The binder covered a mostly helical surface of a bacterial DUF4326 domain-containing protein, where methionine, leucine and aromatic side chains lay among charged ones. The binder was a 112-residue nanobody, numbered here sequentially along its chain rather than by an antibody scheme. All structures and changes in binding were computed, and none was confirmed by measurement.

Target sequence: MTTEVINIKDAPAGWRENPAYVYIGRSGRGMSSLFGNPVRFGYKCPTCKQLHPYNDEGRWEMCYRLYLEKRLFADRQFKELVKRLRGKTLVCFCKPNPCHGDILAEYAEKLP

Starting nanobody: EVQLVESGGGLVQAGGSLRLSCVASGIIIESSSVAWYRQPPGNERDWVATILNSYEFLADSVKGRFTVSRDNAKNTLYLQMNSLEPEDTATYYCWDLFRDIWGQGTLVTVSS

Predicted structure:
């Protein structure tokens, strides 16, 4: 329970300059991230090549997991960046809804 | 000691079928991230198939011909390969992402 995920609305003032916090949403609106979720509702999924409806019964999570695993296999630098998330507070727009950050935190904790 | 042992490979004619097994010890395969990869002669290892919960994911090149399944009681991951083509010739491996451990591989040779 050392890597946590919070909504940006709950982040303390100055969090962007605090190395304990890492933005994991998509880049934009003055923020940059290497950890954005490429599996988007209403768009062709990079994993399954199909559209994900809002109520896809959690299929987007499995597609995100496979995307993440394949990228961790193929990209050593990305794997190291994910490992550096251990013990940090990950900041997103999604919580309390299910969030790719929960999966990202899980993998950061489990990687060797 | 964590080990993954692949078996079921061999020589088969095009159009034929084989079933590969990956038996895990030292880990519980259901709670880990174990997937099928293959390495064609002279090439890099490529992802083939992953099962996450009940969701089956297959590389485009094997969709409709291969299936992946898991038997949790036997701690085993399976790859059913049908309608084999010469291009499927490779050493087939299973890989545990969270331990960064590969099996020794099982050779599949598909002849025309």
């Amino acid at each position: 329970m050392t890597t946590e995920v919070i909504n940006i609305k709950d982040a303390p003032a100055g969090w962007r300059e605090n190395p304990a916090y890492v933005y994991i949403g998509r880049s934009g609106r003055g923020m940059s991230s290497l950890f954005g979720n490429p599996v988007r509702f209403g768009y062709k999924c990079p994993t399954c090549k199909q559209l994900h409806p809002y109520n896809d019964e959690g299929r987007w999570e499995m597609c995100y997991r496979l995307y993440l695993e394949k990228r961790l296999f193929a990209d050593r630098q990305f794997k190291e960046l994910v490992k550096r998330l251990r013990g940090k507070t990950l900041v997103c727009f999604c919580k309390p809804n299910p969030c790719h950050g929960d999966i990202l935190a899980e993998y950061a904790e489990k990687l060797p | 000691e964590v080990q993954l042992v692949e078996s079921g490979g061999g020589l088969v004619q095009a159009g034929g079928s084989l079933r590969l097994s990956c038996v895990a010890s030292g880990i519980i395969i259901e709670s880990s991230s174990v997937a099928w990869y293959r390495q064609p002669p002279g090439n890099e290892r490529d992802w083939v198939a992953t099962i996450l919960n009940s969701y089956e994911f297959l590389a485009d090149s094997v969709k409709g011909r291969f299936t992946v399944s898991r038997d949790n009681a036997k701690n085993t991951l399976y790859l059913q390969m049908n309608s084999l083509e010469p291009e499927d010739t490779a050493t087939y491996y299973c890989w545990d992402l969270f331990r960064d451990i590969w099996g020794q591989g099982t050779l599949v040779t598909v002849s025309s």

In the starting model, the binder's CDR2 residues T50, L52, Y55 and F57 gathered around target M62 and L66. Binder Y37, W95 and W102 met target F73, while framework W47 rested on target L66 and K70. From CDR3, L97 and F98 reached the area around target Y107. Binder S33 hydrogen-bonded to target E69, and binder D100 formed a salt bridge with target K79. Each round edited the best design so far, called the baseline.

## Round 1: L52Y and L97W

The variant with L52Y in CDR2 and L97W in CDR3 was predicted to bind far less avidly than the baseline. Binder L52 had touched target M62, R65 and L66, and binder L97 had touched target E69, L72, Y107 and L111. The variant could not be placed reliably. Larger rings may have crowded the interface, but neither edit could be blamed alone.

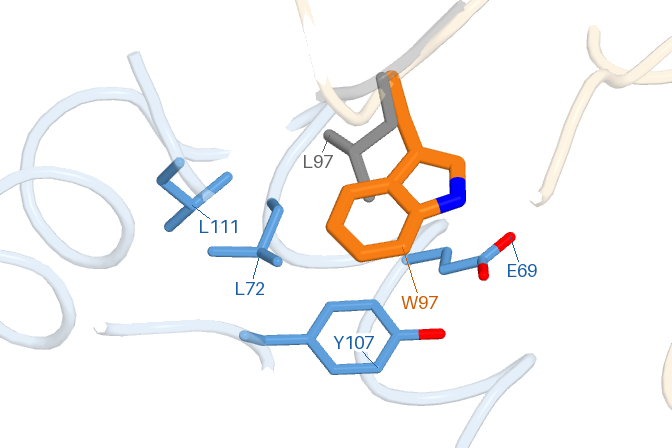
L97W laid onto the earlier pose, with the old side chain gray, the new one orange, and target E69, L72, Y107 and L111 blue. Dashes in these pictures mark polar contacts in a single prediction; only those that persist from model to model count as bonds in the text.

## Round 2: T50S and W95Y

With T50S in CDR2 and W95Y in CDR3, the comparison with the baseline gave tighter predicted binding, and both edits were kept. The smaller S50 only grazed target L66, while Y95 stayed against target F73. Binder L52 lost target M62, and binder D100 lost its salt bridge. These losses did not explain the gain, which belonged to the pair.

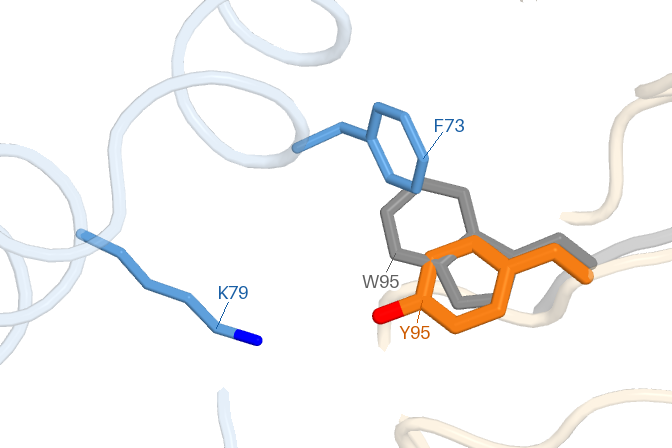
W95Y beside target F73 and K79.

## Round 3: Y55R

Swapped into the baseline, Y55R in CDR2 impaired predicted binding. The tyrosine had lain against target R59 and M62, whereas arginine only brushed target C48 and R59. Binder F57 also lost target C63. Trading a flat ring for a positive charge beside another arginine plausibly cost packing and added repulsion.

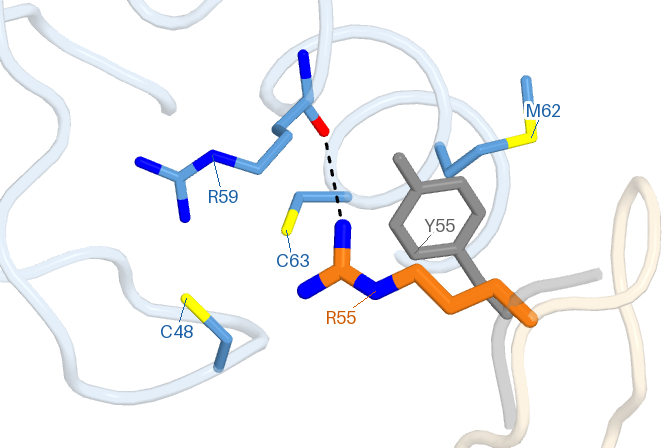
Y55R with target C48, R59, M62 and C63.

## Round 4: F57V

The CDR2 variant F57V was expected to bind more avidly than the baseline, and replaced it. Phenylalanine had contacted target T47, M62, C63 and L66; valine met target K70 instead as the nanobody shifted. Binder A35 and W47 gained target F73, and binder Y37 hydrogen-bonded to its backbone. In exchange, binder W47 left target L66, and binder L97 left target E69 and Y107. Removing the ring may have allowed a better overall seating.

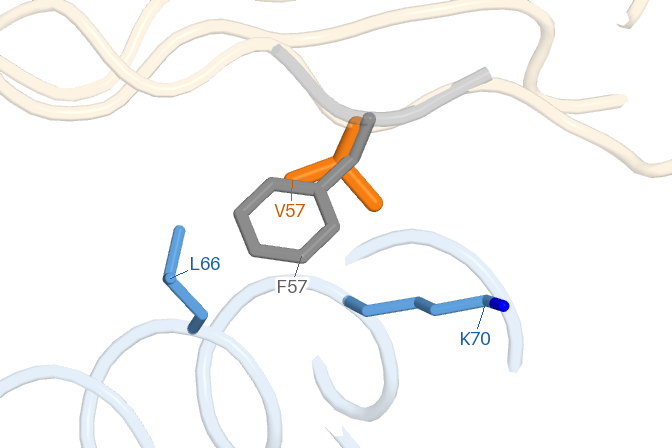
F57V near target L66 and K70, with the old binder laid onto the new pose.

## Round 5: S50T

Set against the baseline, the CDR2 reversion S50T gave far weaker computed binding. Serine now sat against target F73, and threonine did too. Binder N53 even gained target M62, and binder F98 gained target L111. The contacts did not explain the loss: a longer contact list need not mean a better design.

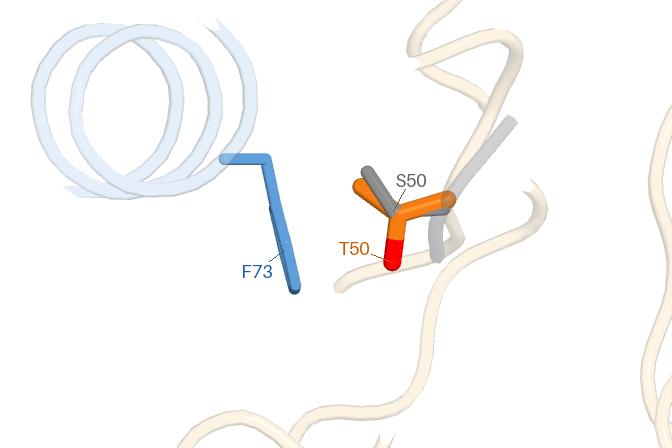
S50T beside target F73.

## Round 6: L52Y

Introduced alone, L52Y greatly impaired modelled binding. Tyrosine kept the leucine's contacts with target M62, R65, L66 and E69 and added a hydrogen bond to E69. However, the nanobody shifted, regaining some older contacts while binder A35, Y37 and W47 lost those made with target F73 in round 4. Accommodating the ring may have cost more than the hydrogen bond returned.

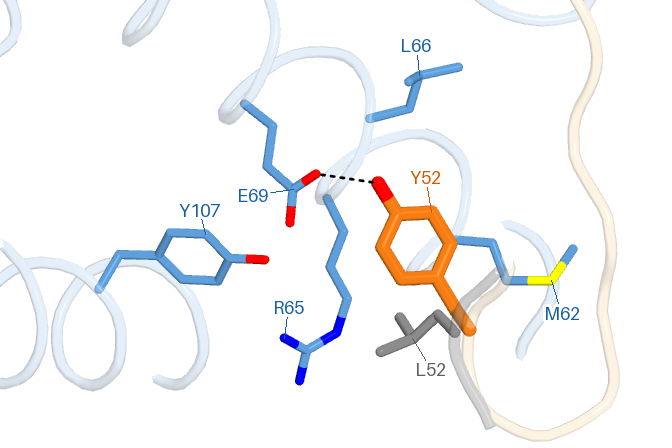
L52Y with target M62, R65, L66, E69 and Y107, the old binder laid onto the new pose.

## Round 7: S50A

The S50A variant was predicted to bind far less avidly than the baseline. Alanine still touched target F73, but binder L52 and Y55 both lost target M62. Alanine lacks serine's hydroxyl and threonine adds a methyl group, so the two results suggested that this position needed both small size and polarity.

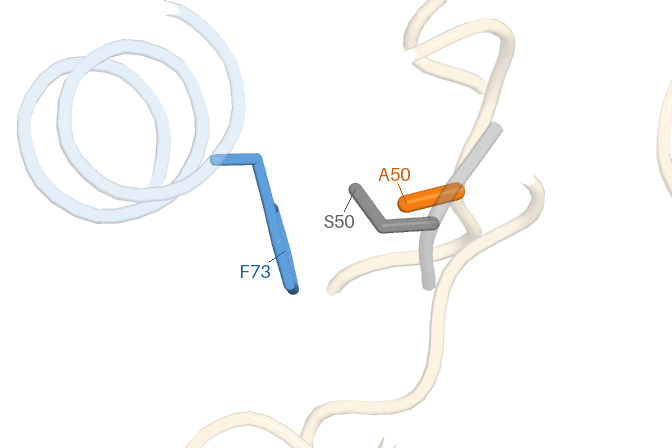
S50A beside target F73.

## Round 8: L52V

For L52V versus the baseline, the prediction was far weaker binding. The shorter valine reached target L66 and E69 but no longer M62 or R65, although binder N53 picked up target M62. Being hydrophobic was apparently insufficient without leucine's reach.

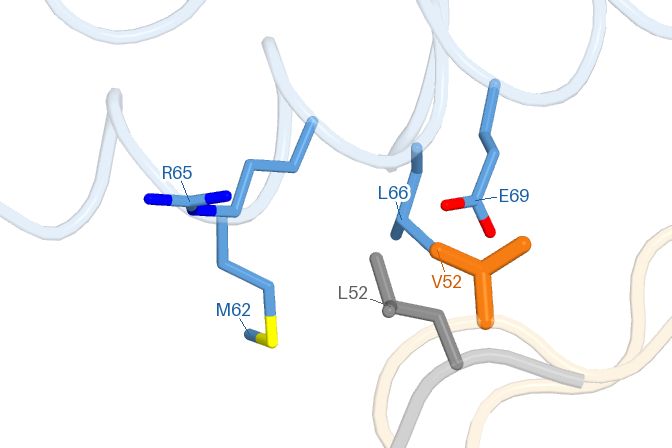
L52V with target M62, R65, L66 and E69.

## Round 9: L52F and Y95H

Together, L52F in CDR2 and Y95H in CDR3 sharply reduced predicted binding. F52 kept the leucine's partners, while H95 stayed on target F73 but lacked the hydrogen bond that Y95 had made to target K79. The nanobody shifted and, as in round 6, binder A35, Y37 and W47 lost contacts with target F73. That resemblance pointed toward the ring at binder position 52, though the histidine could also have contributed.

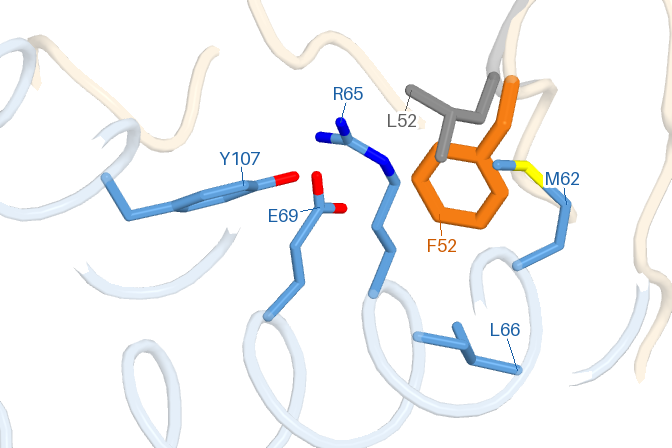
L52F with target M62, R65, L66, E69 and Y107, the old binder laid onto the new pose.

## Round 10: N53M and Y55I

The CDR2 variant carrying N53M and Y55I was expected to bind less avidly than the baseline. N53 had only skimmed target M62, whereas methionine settled on target R65 and L66. I55 kept target L66 but lost M62. Binder L52 also lost target M62 and R65, and target F73 traded binder S50 for S33. The new packing may have displaced useful neighbours, though the two edits could not be separated.

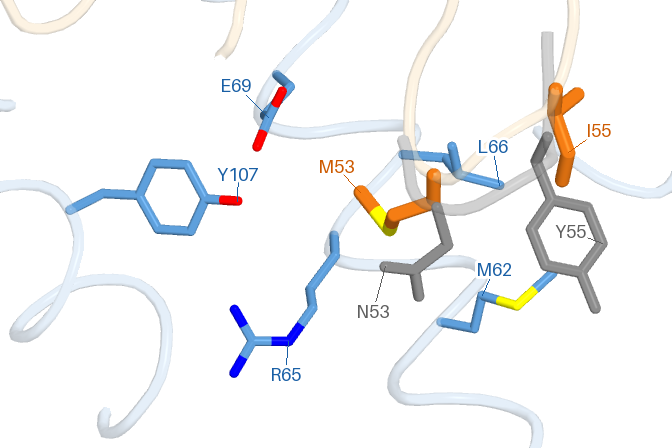
N53M and Y55I with target M62, R65, L66, E69 and Y107.

## Round 11: L58W

The CDR2 variant L58W and the baseline came out about the same in computed binding, so the baseline stayed. Both side chains made only glancing contact with target K70. A close approach between the like charges of binder K63 and target K70 disappeared without evident benefit. The position was probably too peripheral for extra bulk to matter.

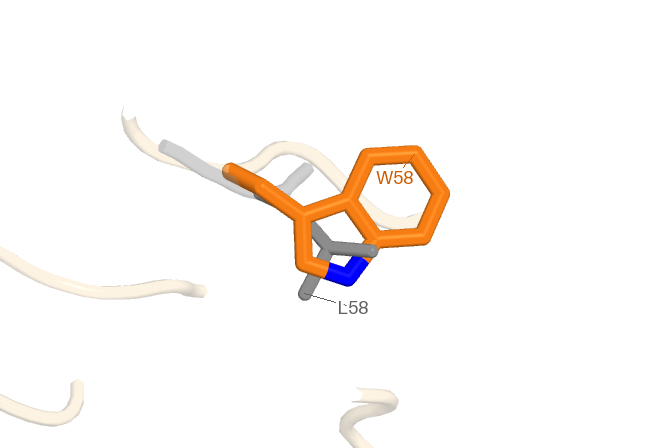
L58W, with no target residue close enough to be drawn.

## Round 12: F98G

Placed in the baseline's CDR3, F98G severely impaired predicted binding. The ring had rested on target Y107 and K110, while glycine scarcely reached target K110 and P112. A new hydrogen bond from binder S33 to target K110 apparently could not replace packing against an aromatic ring and lysine's long hydrocarbon stem.

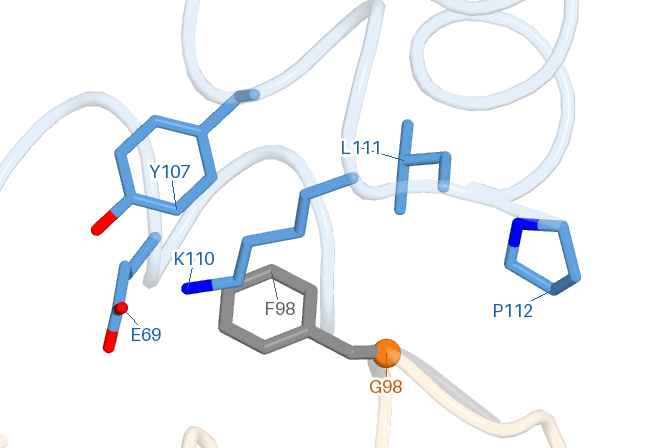
F98G with target E69, Y107, K110, L111 and P112.

## Round 13: L97W

The single L97W variant was predicted to bind more avidly than the baseline and was carried forward. Leucine had touched target L72, F73 and L111. Tryptophan lay against target E69, L72 and F73 and hydrogen-bonded to E69; its broad ring and NH donor plausibly suited this partly greasy, partly acidic patch.

The nanobody shifted, giving up the round 4 contacts with target F73, so these were evidently not indispensable. Binder W47 regained target L66, and binder N53 engaged target M62 and the backbone of target G58. The same edit had appeared in round 1, showing how a partner edit or a different background can conceal a useful change.

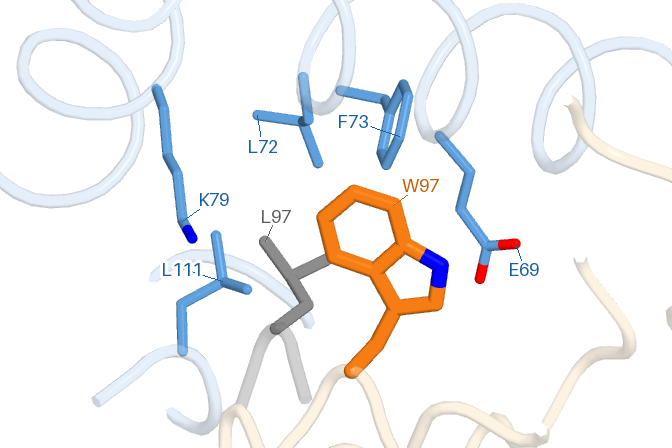
L97W with target E69, L72, F73, K79 and L111.

## Round 14: F98L

Compared with the new baseline, F98L gave far weaker modelled binding. Phenylalanine had still rested on target Y107 and K110, and the variant had no dependable placement from which to read contacts. Taken with the glycine result, this suggested a need for the flat aromatic ring beyond simple hydrophobicity.

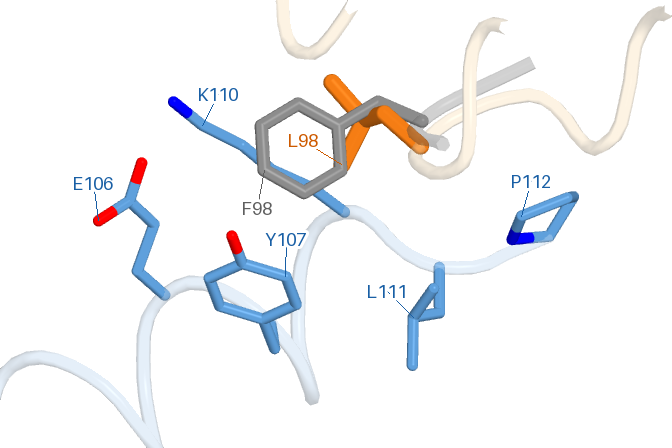
F98L laid onto the earlier pose, with target E106, Y107, K110, L111 and P112.

## Round 15: W97M

Swapped into CDR3, W97M impaired predicted binding. Methionine kept target E69 and L72 and exchanged F73 for L111, but could not donate the hydrogen bond to E69. Binder Y95 gained target F73, while binder L52 and D100 lost target M62 and P112 respectively. Like leucine, methionine lacked both ring and donor, a likely reason for tryptophan's advantage.

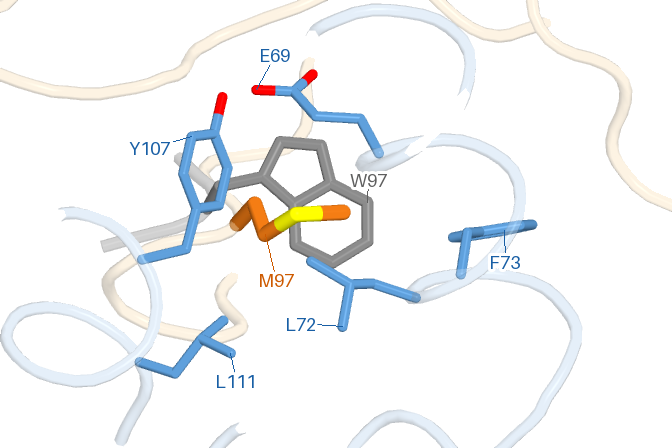
W97M with target E69, L72, F73, Y107 and L111.

## Round 16: V57Y and F98I

The variant with V57Y in CDR2 and F98I in CDR3 was expected to bind far less avidly than the baseline. Binder V57 had by now settled on target M62, with binder F98 on target Y107 and K110. No trustworthy arrangement emerged for the variant. Losing the F98 ring fitted the earlier results, but restoring bulk at binder position 57 may also have hurt.

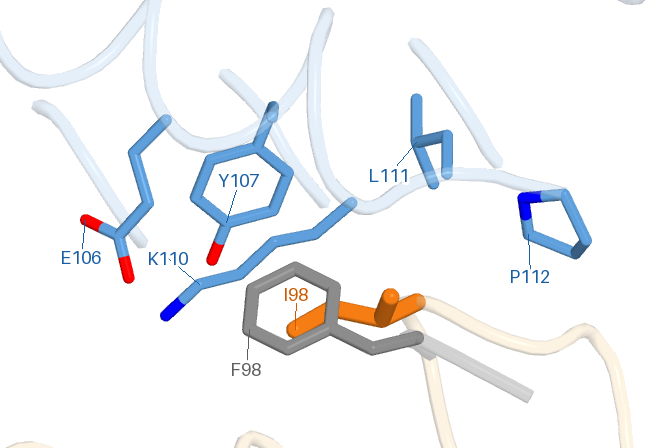
F98I laid onto the earlier pose, with target E106, Y107, K110, L111 and P112.

## Round 17: D100P

For D100P in CDR3 versus the baseline, computed binding was far weaker. Both residues touched target P112, yet over in CDR2, L52 lost target M62, and binder N53 and Y55 lost their hydrogen bonds to the backbone of target G58 and E57. Proline restricts the chain and removes the charge here, either of which might have altered how the nanobody sat.

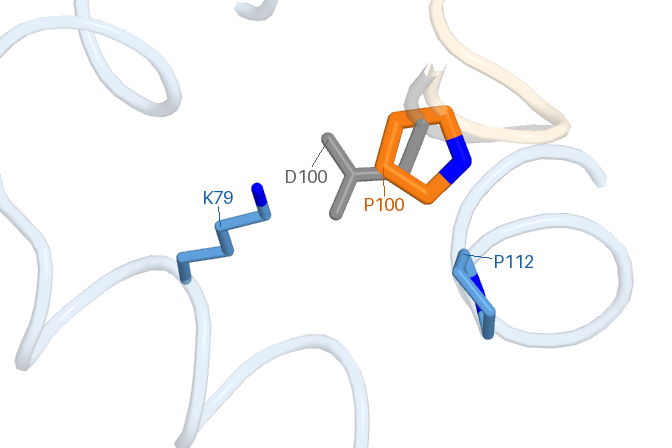
D100P with target K79 and P112.

## Round 18: N53T

Introduced into CDR2, N53T greatly impaired predicted binding. Asparagine had hydrogen-bonded to target E61 and the backbone of target G58 while leaning on target M62. The variant's position on the target was uncertain. Threonine, shorter and branched, probably could not reproduce the amide's reach and bonding geometry.

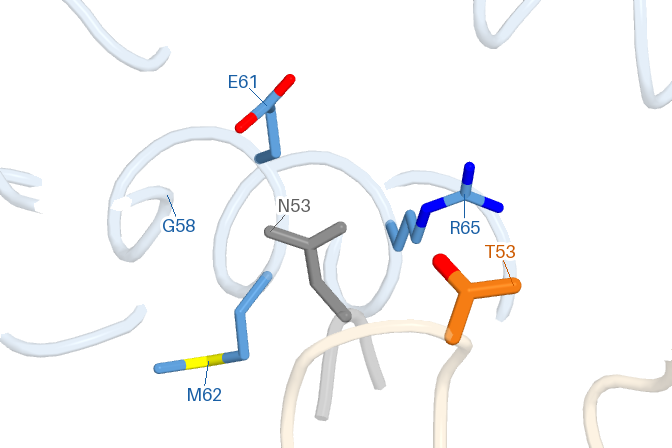
N53T laid onto the earlier pose, with target G58, E61, M62 and R65.

## Round 19: L52Q and Y95F

The variant with L52Q in CDR2 and Y95F in CDR3 was predicted to bind far less avidly than the baseline. L52 had nestled against target M62, R65 and L66, whereas Y95 now only grazed target K79. The variant yielded no reliable complex. A polar amide on a largely hydrophobic patch seemed the likelier cause, although neither edit was tested alone.

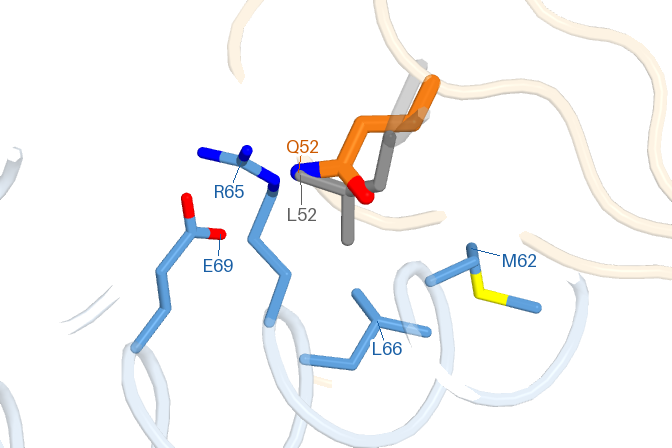
L52Q with target M62, R65, L66 and E69.

## What the target favored

The best design came from round 13 and carried T50S, F57V, W95Y and L97W. It was predicted to bind far better than the starting nanobody, and its interface was modelled with confidence.

Final nanobody: EVQLVESGGGLVQAGGSLRLSCVASGIIIESSSVAWYRQPPGNERDWVASILNSYEVLADSVKGRFTVSRDNAKNTLYLQMNSLEPEDTATYYCYDWFRDIWGQGTLVTVSS

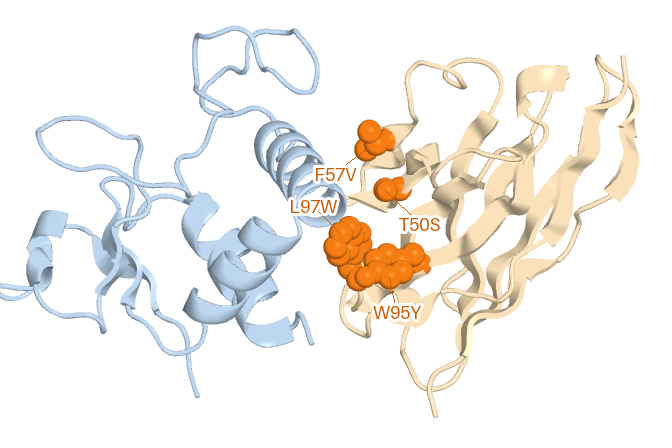
The whole final complex, with the target pale blue, the binder pale orange and the side chains that differ from the start as orange spheres.

In CDR3, the predictions favored two aromatic residues: W97, covering target L72 and F73 while hydrogen-bonding to target E69, and F98, lying on target Y107 and K110. In CDR2, they favored L52 on target M62, R65 and L66, the N53 amide bonding to target G58 and E61, and the Y55 ring against target R59 and M62. Small residues suited the nearby binder positions, specifically serine at 50 and valine at 57. The unedited binder residues S33, Y37, W47 and W102 completed the interface around target L66, E69, K70 and F73.

The predictions argued against enlarging or shortening binder L52, adding or removing even one group at S50, shortening N53, placing arginine at 55, removing the rings at 97 or 98, or putting proline at 100. Overall, they favored closely fitted hydrophobic side chains on the target's helices, with hydrogen-bonding groups positioned to reach its glutamates and exposed backbone.